# Shaping a nanobody against an enterococcal DUF3850 protein

Our target was a DUF3850 domain-containing protein from Enterococcus sp. 9E7_DIV0242, possibly just one domain of the full protein. The site lay mostly on its strands, with some adjoining loop residues.

Target sequence: MSLTKKLGERRVHQLKTDPEWFKDARRGVKKFEIRSNDRDFCKGDIVILEEYNRETKEYSGESIIVEVIYICDFEQKHNNIVFGFEKLYHCTGLTAI

Starting nanobody: QVQLQESGGGLVQAGGSLRLSCAASAAGVKILLQGWYRQAPGKERAAAAAASPSGSASAADSVKGRFTISRDNAKNTVYLQMNSLKPEDTAVYYCAAIVKGSPLTFYWGQGTQVTVSS

Modelled complex:
Amino acid sequence: MSLTKKLGERRVHQLKTDPEWFKDARRGVKKFEIRSNDRDFCKGDIVILEEYNRETKEYSGESIIVEVIYICDFEQKHNNIVFGFEKLYHCTGLTAI
Amino acid sequence: QVQLQESGGGLVQAGGSLRLSCAASAAGVKILLQGWYRQAPGKERAAAAAASPSGSASAADSVKGRFTISRDNAKNTVYLQMNSLKPEDTAVYYCAAIVKGSPLTFYWGQGTQVTVSS
Repeated sequence: MSLTKKLGERRVHQLKTDPEWFKDARRGVKKFEIRSNDRDFCKGDIVILEEYNRETKEYSGESIIVEVIYICDFEQKHNNIVFGFEKLYHCTGLTAI
Repeated sequence: QVQLQESGGGLVQAGGSLRLSCAASAAGVKILLQGWYRQAPGKERAAAAAASPSGSASAADSVKGRFTISRDNAKNTVYLQMNSLKPEDTAVYYCAAIVKGSPLTFYWGQGTQVTVSS
């Protein structure tokens, strides 16, 4: 409730991302996600996009950390949302949580 | 919780160097990633560099070869060695950390100003 000058704190979500879409997000071309809003995504949340192959059931070990900067549910099916994001980091080795 | 304290910012001439430090008060917590991002006036925040306790490190293309990140796991501290500084490196540099928990939590510090004069 009270703001401090010392530290910001944000919720973090982990999302599996198909290799093709992960590649586009890593390159900076894809700047949004369409997801079921089962996580109550909010502007300011942090998302770890984890490259995951659903056929092999394997993580590549690559991740992109993004900040949610925009939320929209216009013209979406029930309980779906689109969130826009800004890339913060590209990381290796975060999938072993 | 986790508190992040940045230091080492300041004014430097183009071509010069600075070393930033970020200490995390992390007793009883597990840090998964600790790194730096920066925000120049009127621009969006951009990643600079990050390191994990396992030794993985990454840096943005715009600073590769000039910035080197390192981590002291015993002190939960990351260091950003910034060499060959350019005026476009002028920004507030924020330390950030991802901390294991349920849920995972992202923390960031108050920032330290780096100003590079021509």

Every structure and binding outcome here was a computational prediction, and none came from an assay. Numbering ran sequentially along each chain, without an antibody scheme.

At the outset, the binder's CDR3 and neighbouring framework made backbone hydrogen bonds along the target's Gly8 to Val12, while other framework residues and CDR2 met its Leu88 to His90. Each candidate carried substitutions in the current lead, initially this nanobody, and was compared with it.

## 1. p.Leu32Phe and p.Leu104Met

Let's begin with a pair. Leu32 in CDR1 rested on the target's Ile97, while Leu104 in CDR3 touched its Val12 and Gln14. Under these substitutions, predicted affinity held about steady, so neither was kept. Phe32 moved to the target's Ile48 and Leu94. Met104 also reached Ile48, but lost a backbone hydrogen bond to Val12.

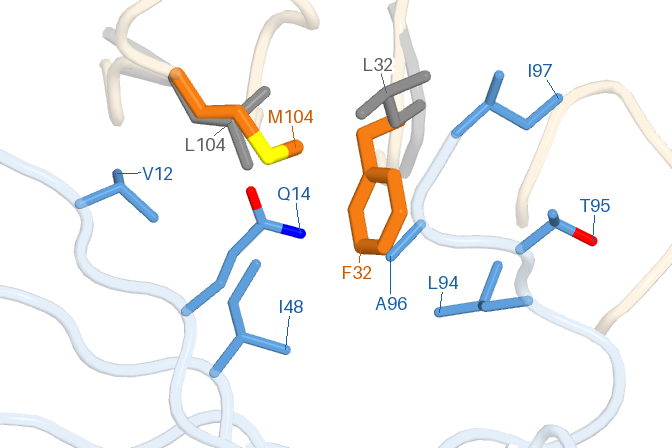
Binder substitutions p.Leu32Phe and p.Leu104Met (old side chains gray, new orange) with target Val12, Gln14, Ile48, Leu94 and Ile97 (blue). Here and below, any dashes link polar atoms that lie close in one sampled model; only those that persist from model to model count as bonds in the text.

## 2. p.Leu32Phe and p.Ile98Lys

Next, the same Leu32 substitution accompanied a change to Ile98, a CDR3 residue lying against the target's Ile65. In this binder, the pair sharply reduced predicted binding. No reliable pose emerged. Burying lysine's charge against a hydrophobic residue could have been costly, though it was not tested alone.

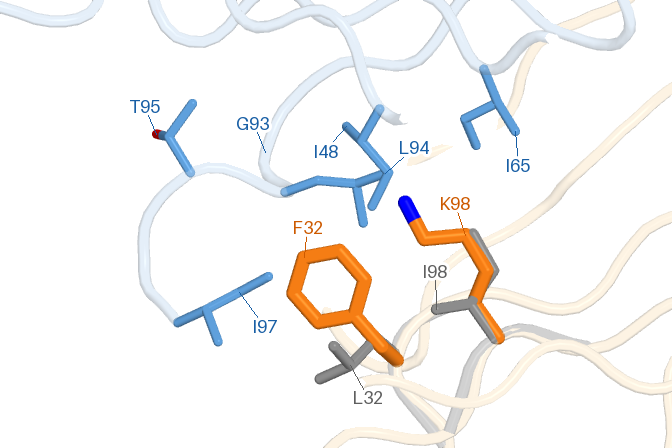
Substitutions p.Leu32Phe and p.Ile98Lys overlaid on the lead's pose, with target Ile48, Ile65 and Leu94.

## 3. p.Ser58Arg

Over in CDR2, Ser58 hydrogen-bonded to the backbone of the target's His90. The p.Ser58Arg variant was thought to leave the binder less able to bind. Its placement was uncertain; perhaps a long, positive side chain suited this close approach poorly.

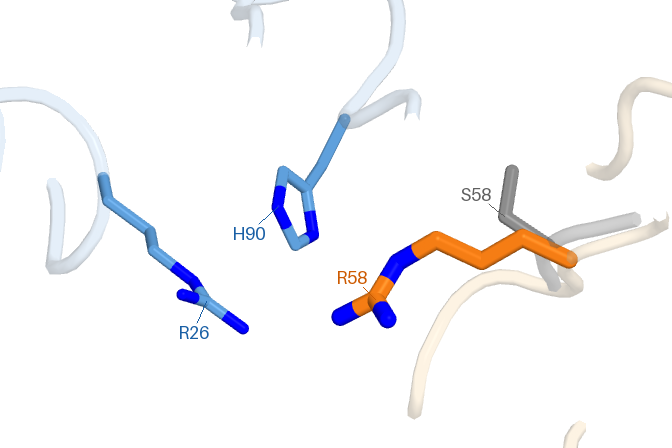
Substitution p.Ser58Arg overlaid on the lead's pose, with target Arg26 and His90.

## 4. p.Thr105Leu

Thr105 in CDR3 leaned on the target's Glu9. Under p.Thr105Leu, computed affinity barely moved, and threonine stayed. Leucine made the same contact, so extra hydrophobic bulk apparently offered little beside a charged residue.

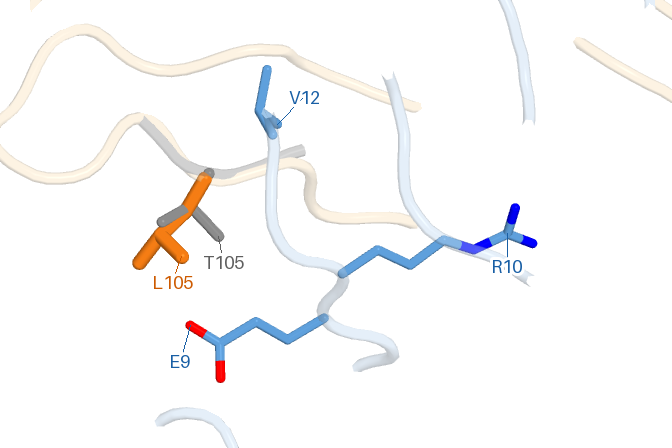
Substitution p.Thr105Leu with target Glu9, Arg10 and Val12.

## 5. p.Ile98Val

Now back to Ile98 and its target partner, Ile65. Trimming it with p.Ile98Val reduced predicted binding and left the pose in doubt. Valine is hydrophobic too, but one carbon smaller, suggesting that a precise fit mattered.

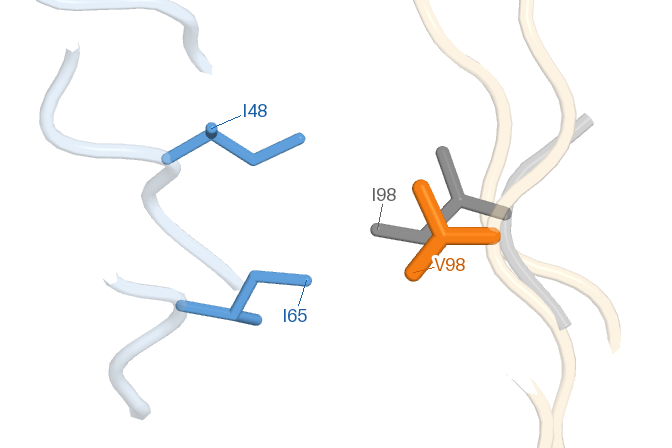
Substitution p.Ile98Val with target Ile48 and Ile65.

## 6. p.Leu104Met

What about changing only Leu104, beside the target's Val12 and Gln14? The p.Leu104Met variant was expected to bind better and became the current lead. Methionine kept both contacts and the backbone bond, while the binder's Leu32 gained target Leu94 and its Trp108 gained Glu9. A flexible side chain may have eased the seating, a benefit that Phe32 apparently cancelled in the first candidate.

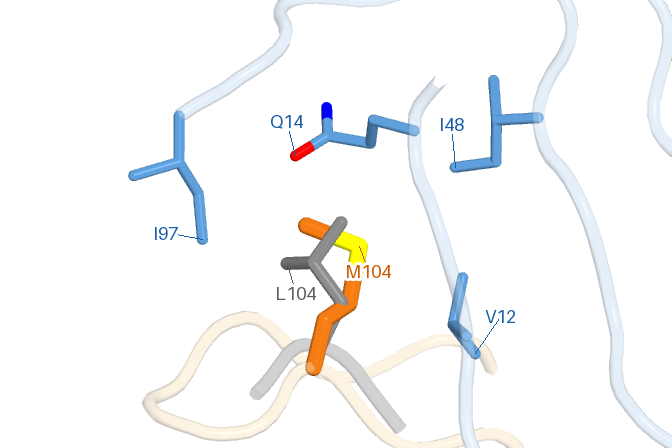
Substitution p.Leu104Met with target Val12, Gln14 and Ile48.

## 7. p.Phe106Asp

Phe106 in CDR3 packed against the target's Arg10 and Ile46, and their backbones joined it to Arg10 by hydrogen bonding. Under p.Phe106Asp, predicted affinity fell steeply, with no dependable pose. Aspartate might seem a natural partner for arginine, but covering hydrophobic Ile46 probably mattered more.

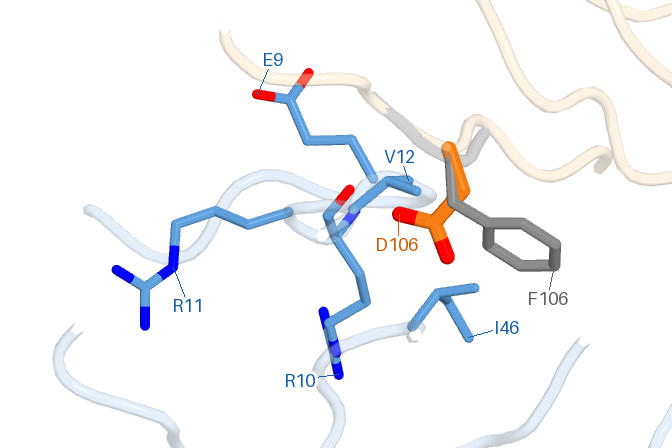
Substitution p.Phe106Asp overlaid on the lead's pose, with target Arg10, Val12 and Ile46.

## 8. p.Leu32Tyr

Leu32 now sat against the target's Leu94. In this binder, p.Leu32Tyr left predicted binding essentially unaltered and was set aside. The ring added target Ile48, Thr95 and Ala96, but the binder's Leu33 lost Leu94 and its Trp108 lost Glu9. The gains and losses may have balanced.

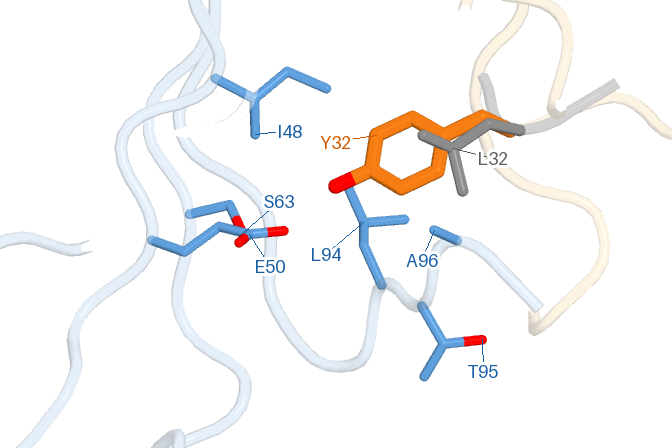
Substitution p.Leu32Tyr with target Ile48, Leu94, Thr95 and Ala96.

## 9. p.Ser58Asp

We returned to Ser58, still bonded to the target's His90 backbone. The p.Ser58Asp variant was predicted to bind better and took over as the current lead. Aspartate retained that bond and added packing on target Tyr89 and His90, while the binder's Ser56 settled against Thr92. A compact hydrogen-bond acceptor seemed to suit this spot.

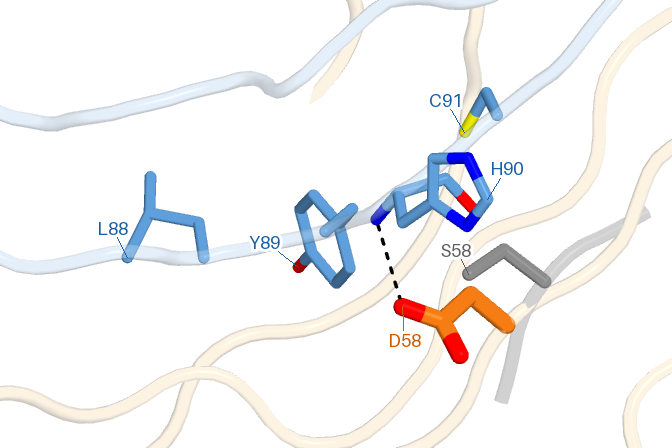
Substitution p.Ser58Asp with target Tyr89, His90 and Cys91.

## 10. p.Asp58Gly

Here the binder gave up that same side chain, which touched the target's Tyr89 and His90. Under p.Asp58Gly, modelled affinity dropped sharply, and no convincing pose remained. Glycine presumably removed the anchor and loosened the backbone.

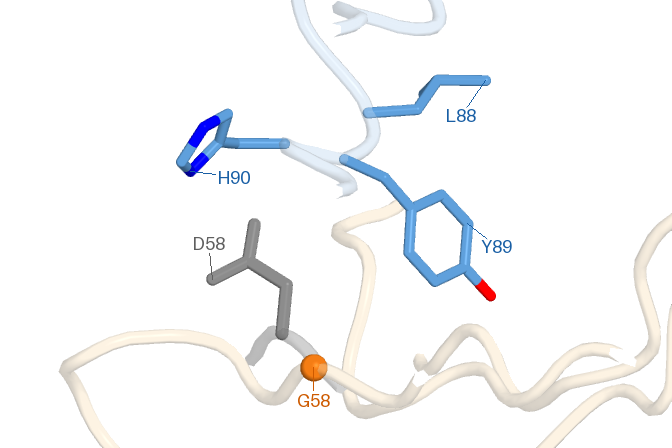
Substitution p.Asp58Gly with target Leu88, Tyr89 and His90.

## 11. p.Leu32Phe

By now, Leu32 only grazed the target's Leu94. On its own, p.Leu32Phe reduced predicted binding. The ring touched target Ile48, Leu94, Thr95 and Ala96, but the binder's Asp58 lost Tyr89 and its Trp108 lost Glu9. As with tyrosine, added bulk seemed to disturb distant contacts, though why phenylalanine fared worse was unclear.

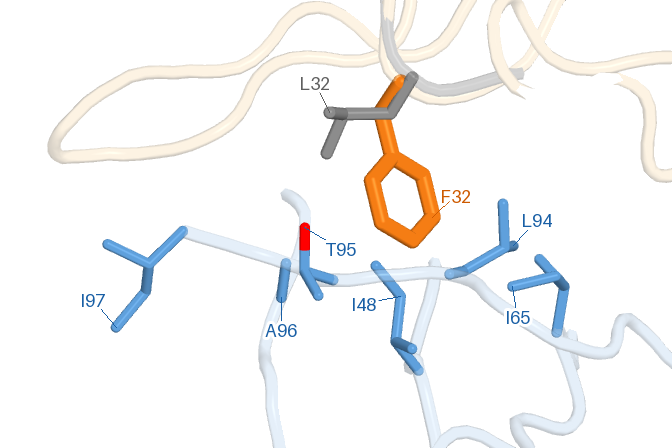
Substitution p.Leu32Phe with target Ile48, Leu94, Thr95 and Ala96.

## 12. p.Ser56Asn

Ser56 in CDR2 hydrogen-bonded to both the backbone and side chain of the target's Thr92. The p.Ser56Asn variant was thought to leave the binder far less able to bind. Asparagine kept the packing and backbone bond but lost the side-chain bond, and binder Asp58 and Trp108 shed contacts too. The spacing probably favored a small hydroxyl.

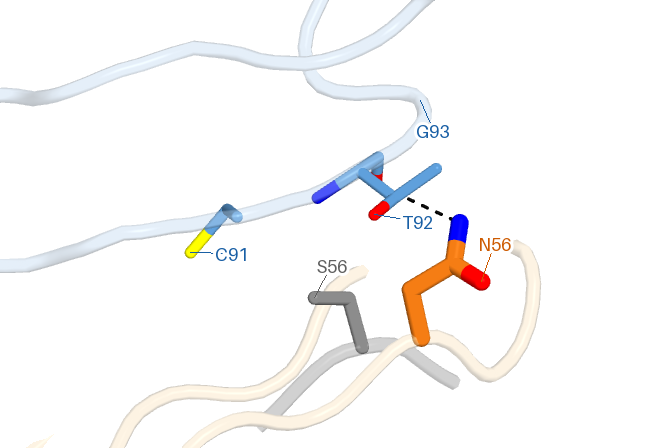
Substitution p.Ser56Asn with target Cys91, Thr92 and Gly93.

## 13. p.Ser54Ala

Nearby in CDR2, Ser54 merely brushed the target's Thr92 and Gly93. Under p.Ser54Ala, predicted affinity stayed about level, and serine remained. Alanine still skimmed Gly93, suggesting the hydroxyl had contributed little.

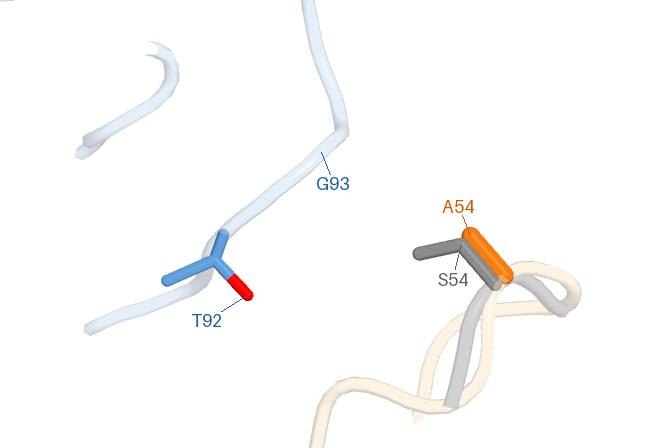
Substitution p.Ser54Ala with target Thr92 and Gly93.

## 14. p.Ser52Thr

Ser52, also in CDR2, made only glancing contact with the target's Thr92 and Leu94. In this binder, p.Ser52Thr boosted predicted binding, giving a new lead. Threonine packed on target Cys91, plausibly through its added methyl group. That apparently outweighed the binder's Leu33 losing Ile65 and Cys91, and its Asp58 losing Tyr89.

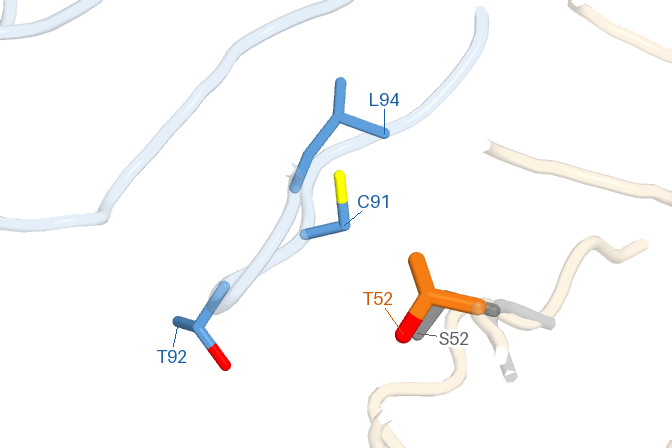
Substitution p.Ser52Thr with target Cys91, Thr92 and Leu94.

## 15. p.Tyr107Phe

Tyr107 in CDR3 lay across the target's Leu7 and Glu9. The p.Tyr107Phe variant was expected to bind about equally well and was not adopted. Both contacts survived, so the ring probably did the work.

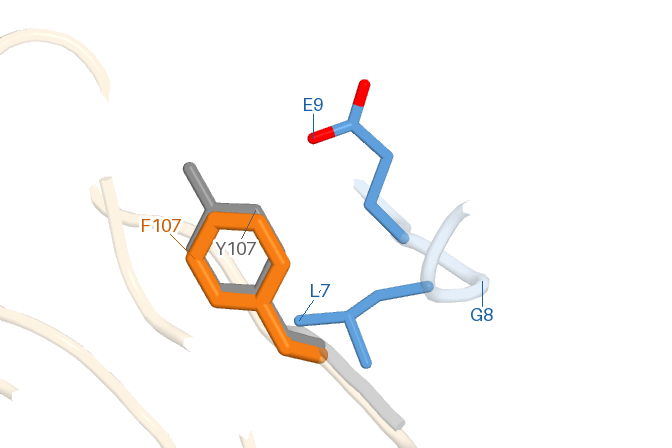
Substitution p.Tyr107Phe with target Leu7, Gly8 and Glu9.

## 16. p.Thr52Gly and p.Ile98Leu

The binder's Thr52 and Ile98 touched the target's Cys91 and Ile65, respectively. Under these substitutions together, computed affinity went down. Gly52 only grazed target Tyr89, and Leu98 moved to Ile48 and Leu94. The pose shifted, costing framework Trp36 its hydrogen bond to Tyr89 and Ala47 its packing. Either substitution could have been responsible.

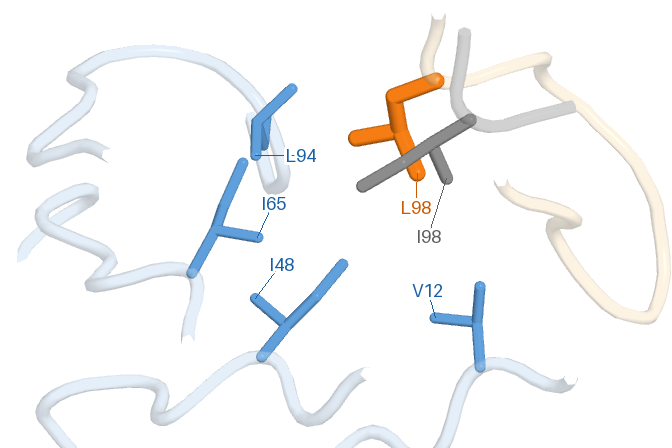
Substitution p.Ile98Leu with target Val12, Ile48, Ile65 and Leu94.

## 17. p.Leu33Phe and p.Phe106Leu

Leu33 in CDR1 rested on the target's Tyr89, and Phe106 on its Ile46. In this binder, the pair reduced predicted binding. Phe33 added target Ile65 and Cys91, and Leu106 preserved the Ile46 contact and Arg10 backbone bond, but binder Asp58 stopped packing on His90. That loss may have mattered, though neither substitution could be singled out.

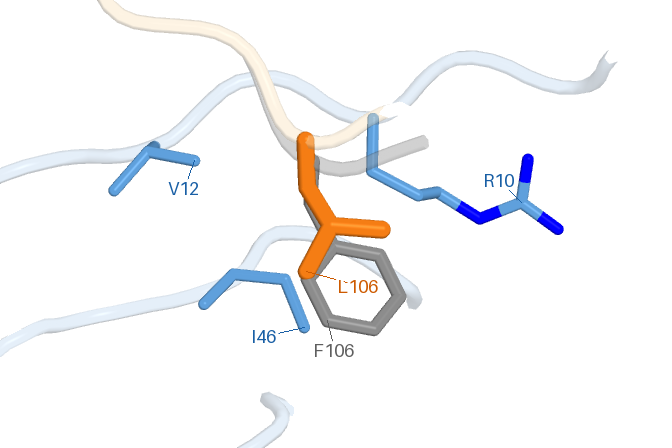
Substitution p.Phe106Leu with target Arg10, Val12 and Ile46.

## 18. p.Val29Tyr and p.Ala57Thr

Neither Val29 in CDR1 nor Ala57 in CDR2 had a consistent target contact. This variant was predicted to bind better, and both substitutions were kept. Tyr29 still had no lasting contact, Thr57 just brushed target His90, and binder Thr105 regained Glu9. These contacts did not readily explain the gain or reveal which substitution supplied it.

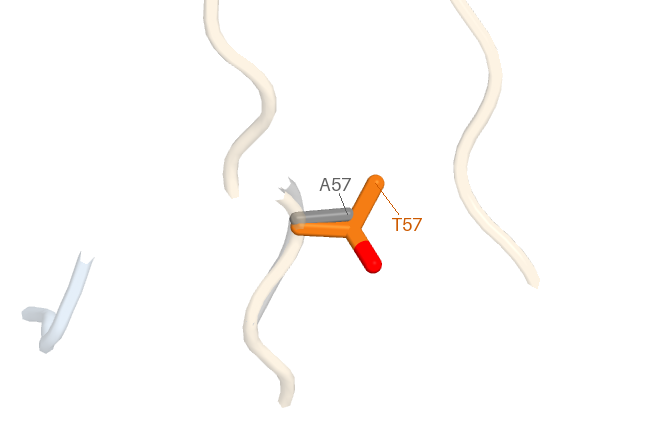
Substitution p.Ala57Thr, with no target residue close enough to draw.

## What this target wanted

That last candidate was the best overall, with a confidently modelled interface and predicted binding far better than at the start. It carried p.Val29Tyr, p.Ser52Thr, p.Ala57Thr, p.Ser58Asp and p.Leu104Met.

Final nanobody: QVQLQESGGGLVQAGGSLRLSCAASAAGYKILLQGWYRQAPGKERAAAAAATPSGSTDAADSVKGRFTISRDNAKNTVYLQMNSLKPEDTAVYYCAAIVKGSPMTFYWGQGTQVTVSS

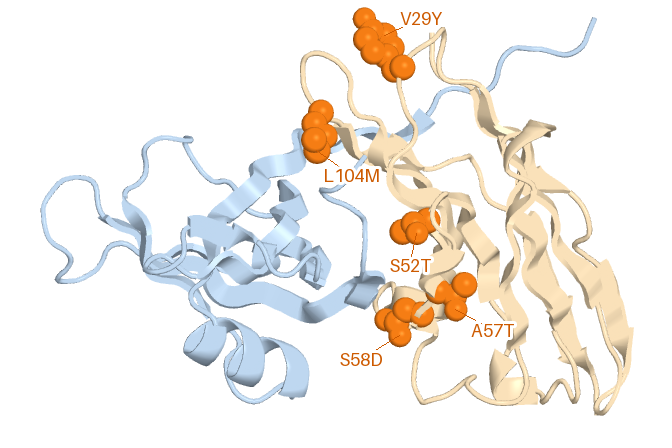
The final complex, with the target pale blue, the binder pale orange and side chains differing from the start as orange spheres.

So what should we take away? Along the target's Gly8 to Val12, the predictions favored backbone pairing through binder positions 104, 106 and 108, backed by hydrophobic side chains: flexible methionine against Val12, phenylalanine over Ile46, and tryptophan over Gly8 to Arg10. Nearby, they favored isoleucine at binder position 98 against target Ile65.

Along the target's Leu88 to Thr92, framework Trp36 and Ala47 held Tyr89, and the predictions favored compact CDR2 side chains: threonine at 52 for Cys91, serine at 56 for Thr92, and aspartate at 58 for the His90 backbone.

Binder positions 54, 105 and 107 tolerated the replacements tried. The predictions argued against aspartate at 106, valine at 98, asparagine at 56, and arginine or glycine at 58. They also gave no reward for an aromatic ring at 32, however much more of the target it touched.